Tuning a minibinder against a ParB-like protein

The target is the ParB-like nuclease domain-containing protein from Amycolatopsis marina.

Target sequence: MFGRFIRTELNWDAAARSGCHVSTRNCRLRTELGEFHTVWYLGPHGGRAGVNDPSARPLRVREAGAPALLTAERNLVVREFENEFVRAGAPATLELPVYETESGVRILLDGNHRAVAAHRSGLPVDLLIHRLHGPADAAILPDLVHYRG

Starting binder: MRDRDRDVLRNREARRAVRQFRAKVAVMQLLFEMGFASDAQLRSFRRFARRQQRRLRRLLGDPDFDIFAALDRFN

Computed backbone of the complex, before any changes:
Amino acid sequence: MFGRFIRTELNWDAAARSGCHVSTRNCRLRTELGEFHTVWYLGPHGGRAGVNDPSARPLRVREAGAPALLTAERNLVVREFENEFVRAGAPATLELPVYETESGVRILLDGNHRAVAAHRSGLPVDLLIHRLHGPADAAILPDLVHYRG
Amino acid sequence: MRDRDRDVLRNREARRAVRQFRAKVAVMQLLFEMGFASDAQLRSFRRFARRQQRRLRRLLGDPDFDIFAALDRFN
């Protein structure tokens, strides 16, 4: 019914079997937005890497605003969203789905470009965050291999 | 890429509407797949979808525009 707009690597059946649940909250803190992790990775030589690369380093929203860290395609889309937020004025309003672990790791399930753009814009933010709470289990979301501990 | 997909990309208001709708669909997917989508939320989403489809058909001058088909192409 809803297509494949949430990160396709999320294993819905594994999440359900693990007792994952959803909660929703508002947040107006750009610093908190900056601490969310994108699903974008850098390799050991500074180039783009994927989640399955064991040497890859995940990028937080606050880190991913640096254009040198992103592909040209990602930079283009981020700039388009940033321009839209600036034109609309404050606050930058976002609704974001996030996977959250007990240790407080928060990984964007969608909205990477929007989140980076909003953070980079410097505008006040108004976030509605839908949190999927679950364990740090790569069987649910492969990204979690990078956040052990 | 189809000609109507290019028309959406060129029309700032239409592009914003499609992107906004995509973001809401992702949230609805999360709620639905995890069993937390209430009947009221689904009805509200359907109303929102109908409004956006009418808006986009007007903005693009295309009475056959289907917002859901556009989302499949905009991944």

All structures and effects described here are model predictions, and none has been checked in the lab.

The verdict on F32V+E33W was a large predicted loss of binding relative to the starting design, which served as the first template. In the binder's second helix, Phe32 had rested against the target's Phe2, and Glu33 against its Trp12. The mutant could not be placed reliably on the target. A shorter side chain may have lost its grip, or a bulky indole may have crowded Trp12, but the pair could not be separated.

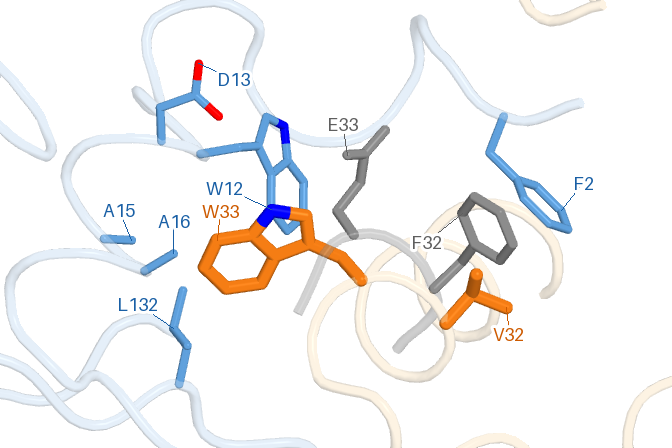
F32V+E33W near the target's Phe2 and Trp12, with old side chains in gray, new ones in orange and target residues in blue. Dashes in these pictures mark polar contacts in a single prediction; the text goes by what most predictions agree on, which may be fewer bonds.

In this binder, D72P sharply reduced predicted binding. Asp72, in the fourth helix, had no lasting contact with the target, yet the mutant had no dependable binding position. Proline lacks the backbone NH that a helix needs, so the damage may have been to the binder's own structure.

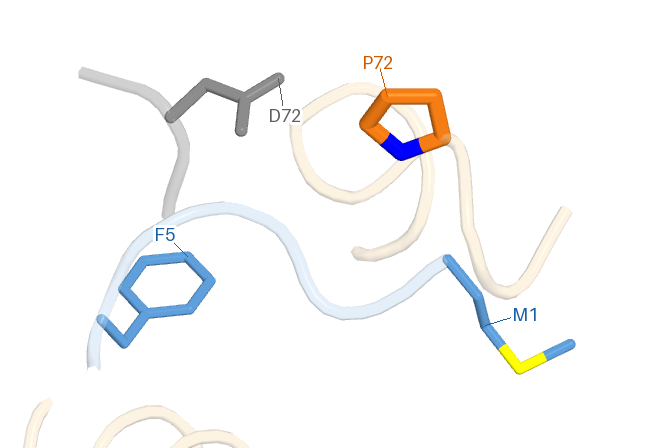
D72P overlaid on the template's pose, near the target's Met1 and Phe5.

Honestly, the Q20R mutant looked like a wash in the predictions. Position 20 lay in the binder's second helix, but neither glutamine nor arginine engaged the target from there, so the added charge had no evident partner.

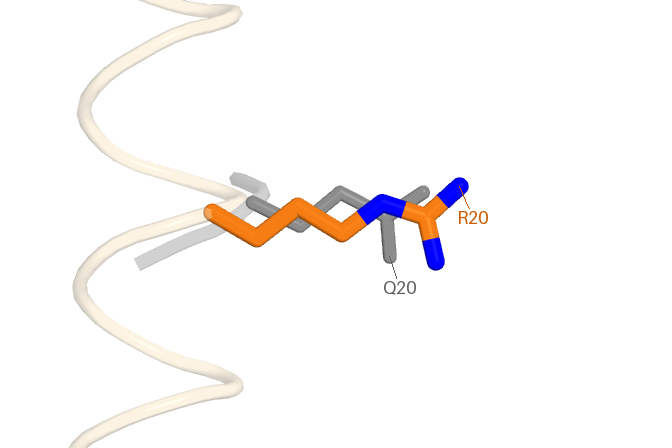
Q20R, with no target residue close enough to draw.

For R19W+K24F+R46K, the predicted verdict was much weaker binding. The binder's Arg19 had formed a salt bridge with the target's Glu80 and leaned on Phe81, while Lys24 had paired with the target's Glu95. Arg46, in the third helix, had no regular partner. No reliable complex emerged, perhaps because large aromatic rings were poor replacements beside those acidic residues.

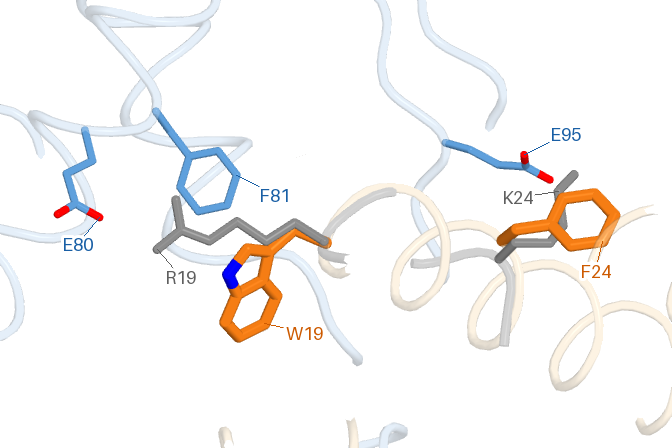
R19W and K24F overlaid on the template's pose, with the target's Glu80, Phe81 and Glu95.

In this binder, M1T+V25A+Q29E boosted predicted binding and became the new template. Position 1 stayed clear of the target. Val25 had touched Phe2 and Phe5 in the target's N-terminal loop, and alanine kept only Phe5. Like Gln29 before it, Glu29 hydrogen-bonded to the backbone of the target's Gly3, Phe5 and Ile6, but it also nestled against Gly3 and Phe5. Elsewhere, the binder's Leu42 reached Phe2 and its Arg19 paired with Glu84. The loop may have settled more snugly, though no single substitution could be credited.

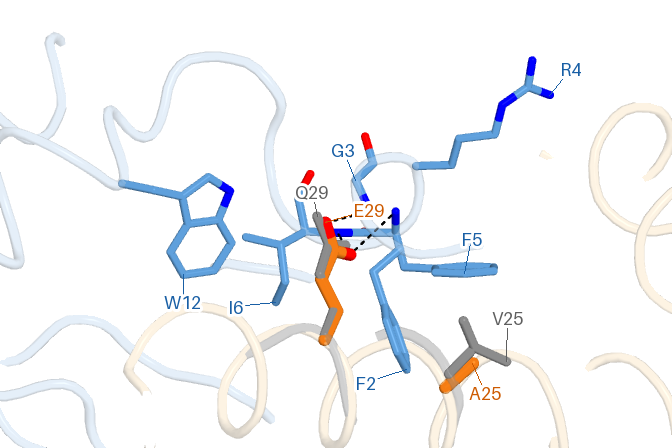
V25A and Q29E beside the target's Phe2 through Ile6 and Trp12.

The R73D mutant looked like a big step backward in the model. Arg73, in the binder's fourth helix, had made no consistent target contact, so the contacts did not explain why no trustworthy complex formed. One possibility is that a negative charge near the helix's C-terminal end destabilized it.

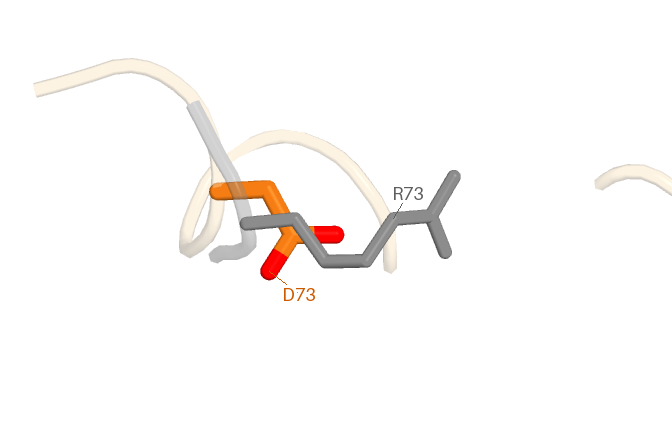
R73D, with no target residue near enough to show.

The verdict on A25M was a steep fall in predicted binding. The binder's Ala25 had sat directly against the target's Phe5, and with methionine there the model found no convincing fit. Since valine and alanine had both been accommodated, the likely problem was too little room for a long side chain.

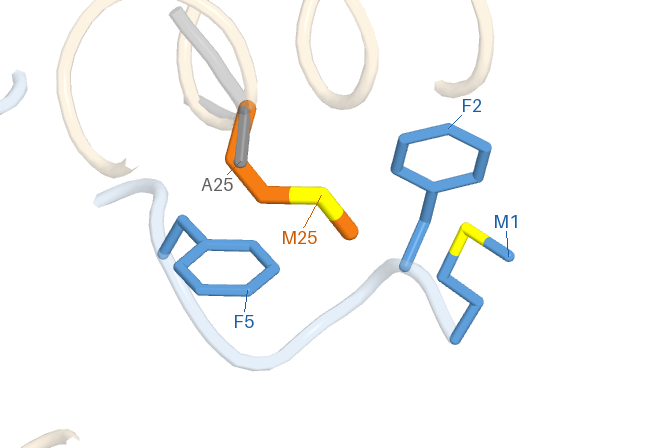
A25M overlaid on the template's pose, beside the target's Met1, Phe2 and Phe5.

In this binder, L71A raised predicted binding, and it was carried forward. Leucine and alanine both touched the target's Phe5 from the fourth helix, but after the trim the binder's Phe68 reached that ring too. The Arg19 bridge to the target's Glu84 disappeared, as did Glu29's close packing with Phe5. The smaller side chain plausibly let the helix sit more comfortably around the ring.

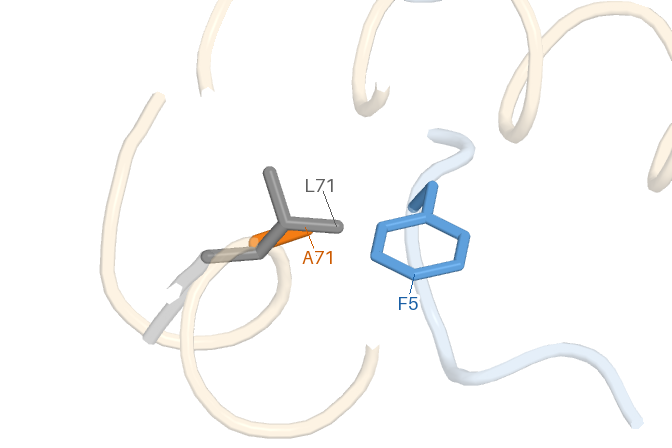
L71A next to the target's Phe5.

Honestly, F32M+F36L+F45S came out about even in predicted binding. Met32 lost the target's Phe2, and Ser45, in the third helix, only grazed it. In the loop after the second helix, Leu36 kept the target's Val22 but gave up His21. Meanwhile the binder's Arg15 and Arg19 paired with the target's Glu84, and Arg19 released Glu80. Either these new pairings compensated, or the three rings had contributed little. The template stayed as it was.

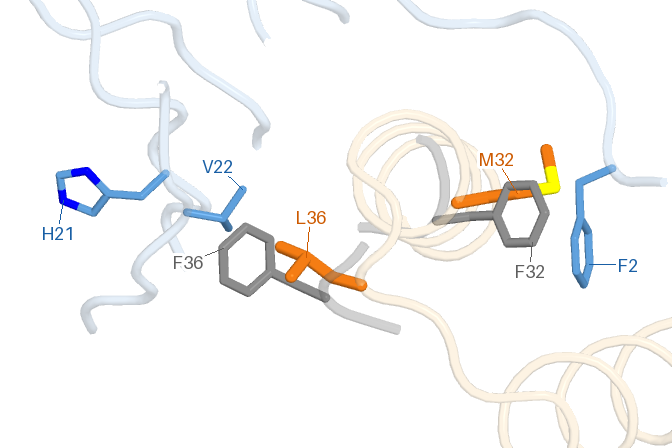
F32M and F36L with the target's Phe2, His21 and Val22.

The verdict on M28A was essentially unchanged predicted binding, and the template kept its methionine. Alanine still touched the target's Phe2 from the second helix, suggesting that the extra length of Met28 added little.

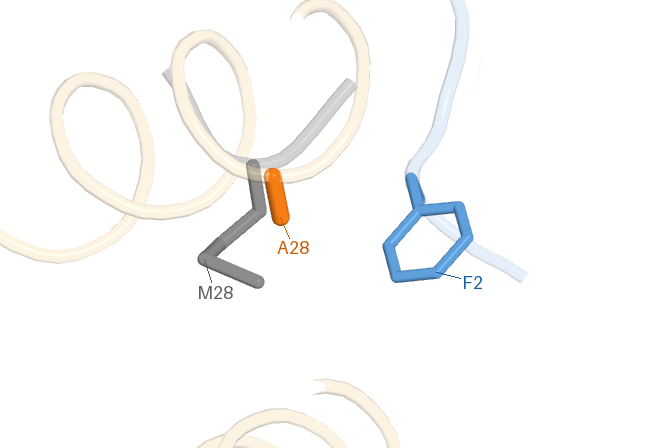
M28A beside the target's Phe2.

In this binder, D72P+R73D cut predicted binding heavily. In the current template, Asp72 only brushed the target's Arg4 and Phe5, and Arg73 had no partner. Neither replacement engaged the target. The binder's Ala71 lost Phe5 and its Leu42 lost Phe2, despite new contacts from Phe21 to the target's Phe5 and from Glu29 to Gly3. That pattern was consistent with a disturbed fourth helix.

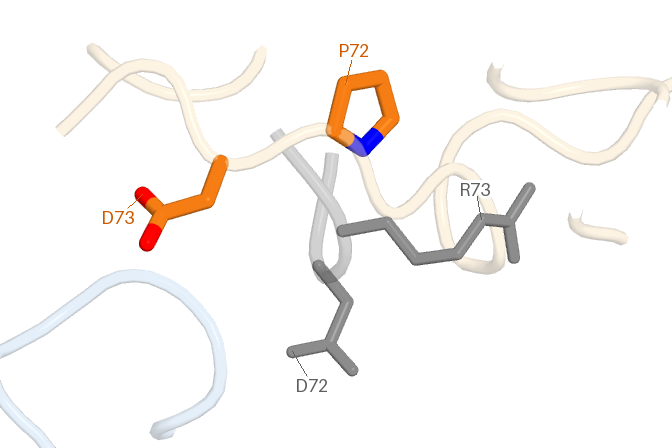
D72P+R73D with the template overlaid on the mutant's pose and no target residue in drawing range.

The Q20R+R73D mutant looked like a step backward in the predictions. Neither binder position held on to the target before or after, so the contacts offered no explanation. Q20R had been neutral alone and R73D harmful, which made the aspartate the likelier cause.

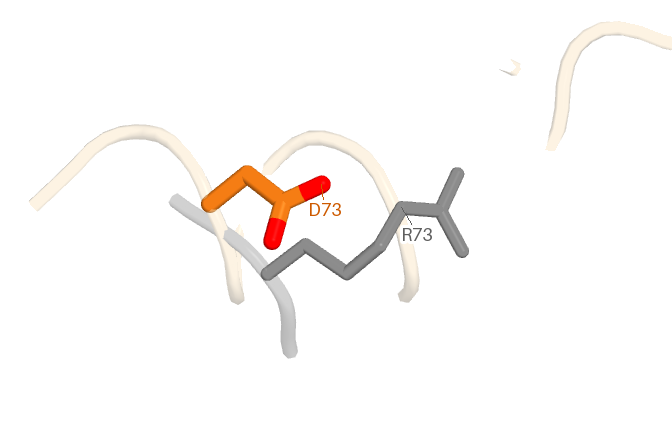
R73D in the Q20R+R73D mutant, with no target residue close enough to draw.

For D3R+D72P, the computed verdict was far weaker binding. Position 3, in the first helix, stayed off the target, and Pro72 lost the aspartate's faint contacts with Arg4 and Phe5. The binder shifted position. Its Arg22 lost both a hydrogen bond to the target's Phe5 backbone and a salt bridge with Asp110, and Met28 left Phe2. Proline was the main suspect, having also done badly alone.

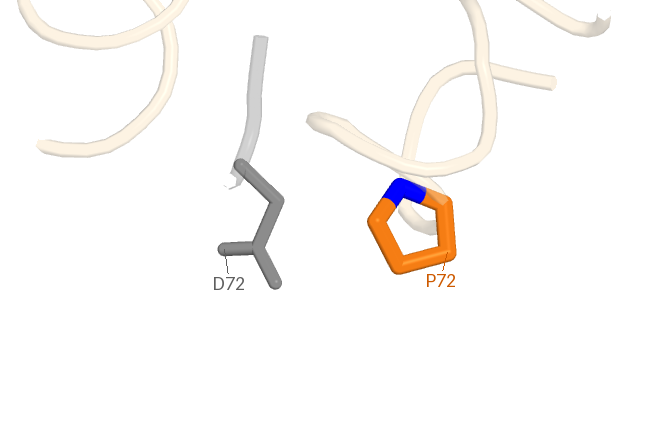
D72P with the template overlaid on the mutant's pose and no target residue nearby to show.

In this binder, A17I did not appreciably alter predicted binding and was not kept. Neither side chain at this second-helix position met the target, so the added hydrophobic surface had nothing there to cover. The binder's Phe68 slipped off the target's Phe5 at no apparent cost.

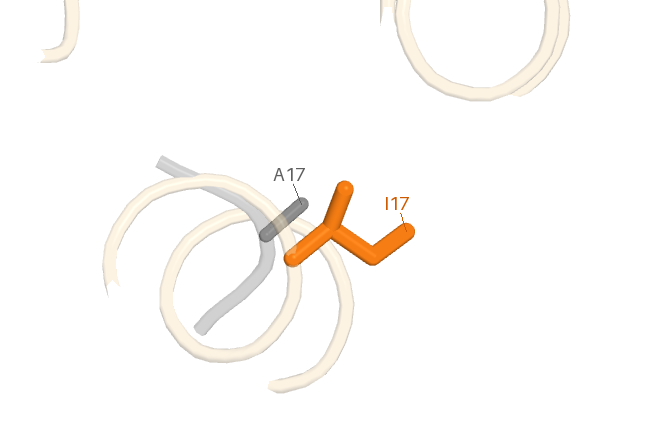
A17I, with no target residue within drawing range.

Honestly, the R19L+K24H+F45W mutant looked like a wash in the model, leaving the template in place. Leu19 gave up the salt bridge with the target's Glu80 but lay against Phe81 and Arg114, while His24 hardly reached Glu95. Trp45 kept the target's Phe2, added Met1 and hydrogen-bonded to the Met1 backbone. The binder's Arg15 also paired with Glu84, although Arg22 lost its bond to the Phe5 backbone. Gains may have balanced losses, and evidently neither original salt bridge at 19 or 24 was indispensable.

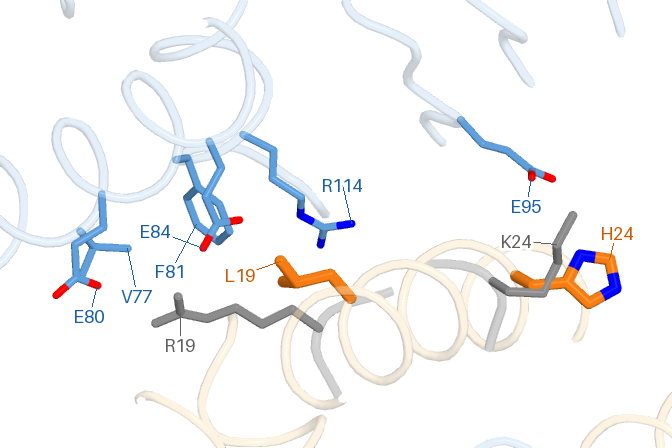
R19L and K24H among the target's Glu80, Phe81, Glu95 and Arg114.

The verdict on F36A+F68L was improved predicted binding, and this mutant became the template. Ala36 retained the target's Val22 while dropping the His21 contact that phenylalanine had made. In the fourth helix, Leu68 only skimmed the target's Phe5, where Phe68 had rested against it. Fewer contacts did not readily explain a gain. Removing bulk at the edges may have eased the central fit, but neither substitution was tried alone.

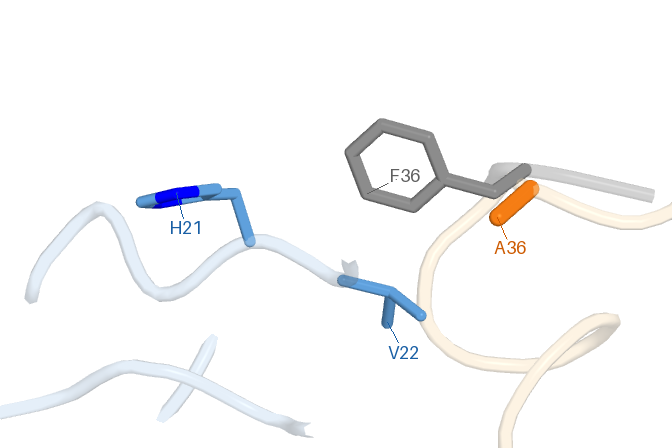
F36A beside the target's His21 and Val22.

In this binder, E29Q+F32Y left predicted binding about the same and was not adopted. Glu29 had been hydrogen-bonding to the target's Trp12 and to the backbone of Phe5 and Ile6. Glutamine kept the Ile6 bond and still lay against Ile6 and Trp12. Tyr32 lost the phenylalanine's contacts with the target's Met1 and Phe2, while the binder's Asp72 gained a bond to the Arg4 backbone. A negative charge at 29 therefore seemed optional.

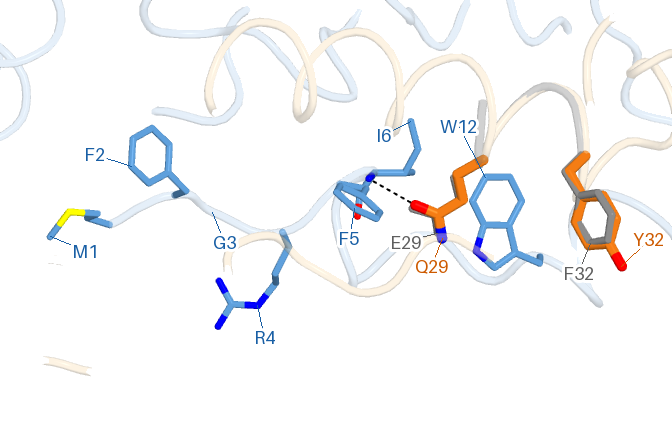
E29Q+F32Y with the target's Met1 through Ile6 and Trp12.

The R15F+L31F+M34Y mutant looked like a major step backward in the predictions. In the second helix, Phe15 traded a salt bridge with the target's Glu80 for packing against Glu80, Phe81 and Glu84. Phe31 pressed on the target's Val22 and His130, which leucine had only brushed. Met34 had filled a pocket lined by the target's Trp12, Ala15, Cys20, Val22 and Leu132, whereas Tyr34 reached only His21 and Val22. The binder's Arg19 and Lys24 also lost their salt bridges. Vacating the pocket was a plausible cause, though it was not isolated.

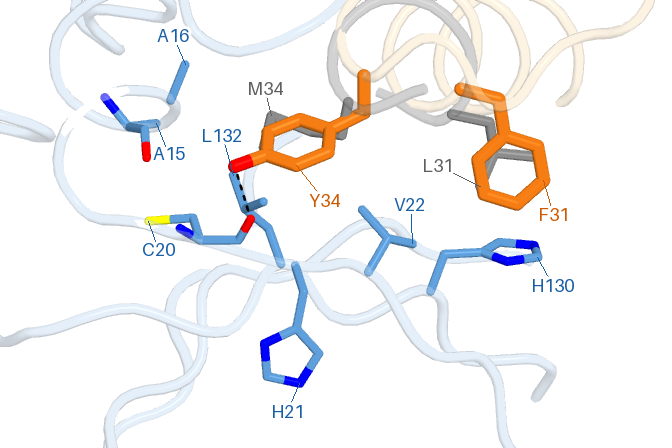
L31F and M34Y near the target's Ala15, Cys20, His21, Val22, His130 and Leu132.

The verdict on M28W+E29S was reduced predicted binding. Trp28 touched the target's Phe2, as methionine had. Ser29 contacted Phe2 and bonded to its backbone, but lost glutamate's hydrogen bonds to the target's Phe5, Ile6 and Trp12. Serine was probably too short to span that site, although the tryptophan may have contributed to the loss.

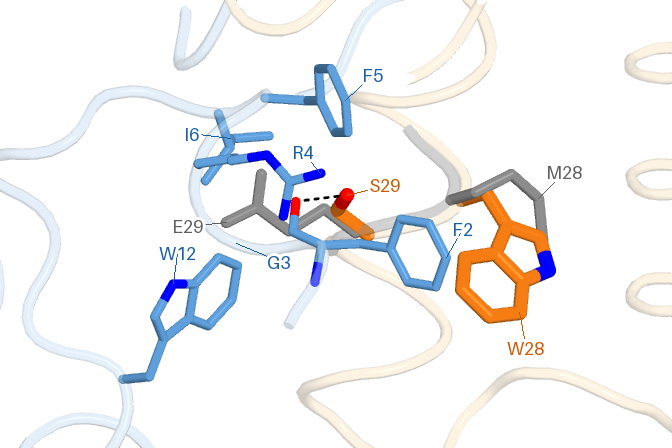
M28W+E29S beside the target's Phe2 through Ile6 and Trp12.

The best design overall was the template carrying M1T+V25A+Q29E+F36A+F68L+L71A, which was predicted to bind far better than the start, with a confidently modelled interface.

Final binder: TRDRDRDVLRNREARRAVRQFRAKAAVMELLFEMGAASDAQLRSFRRFARRQQRRLRRLLGDPDFDILAAADRFN

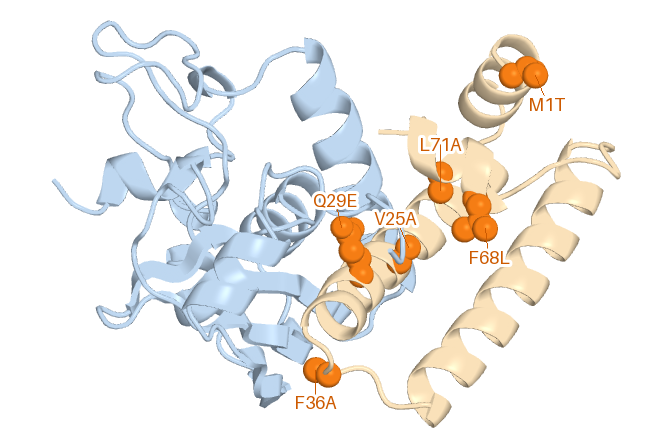
The final complex, with the target in pale blue, the binder in pale orange and side chains that differ from the start as orange spheres.

For this target, the predictions favor an interface carried by the binder's second helix. At position 29 they favor a long polar side chain, glutamate or glutamine, that can reach the backbone of the target's N-terminal loop and Trp12. Around the target's Phe5 they favor small residues, with alanine at binder positions 25 and 71. The binder's Leu30 and Met34 supplied flexible hydrophobic side chains for the patch around the target's Trp12, Val22 and Leu132, although Leu30 was never varied and Met34 changed only in combination.

Basic residues at binder positions 15, 19, 22 and 24 complemented the target's Glu80, Asp110 and Glu95, with some room for exchange at 19 and 24. Positions 28, 32 and 45, around the target's Phe2, tolerated several replacements, and the best design did without aromatic rings at 36 and 68.

The predictions argue against a long side chain at 25, proline at 72 and aspartate at 73, even though the last two positions scarcely met the target. More tentatively, since these came in combinations, they disfavor serine at 29 and new aromatic bulk at 33, at 34, or at 19 and 24 together.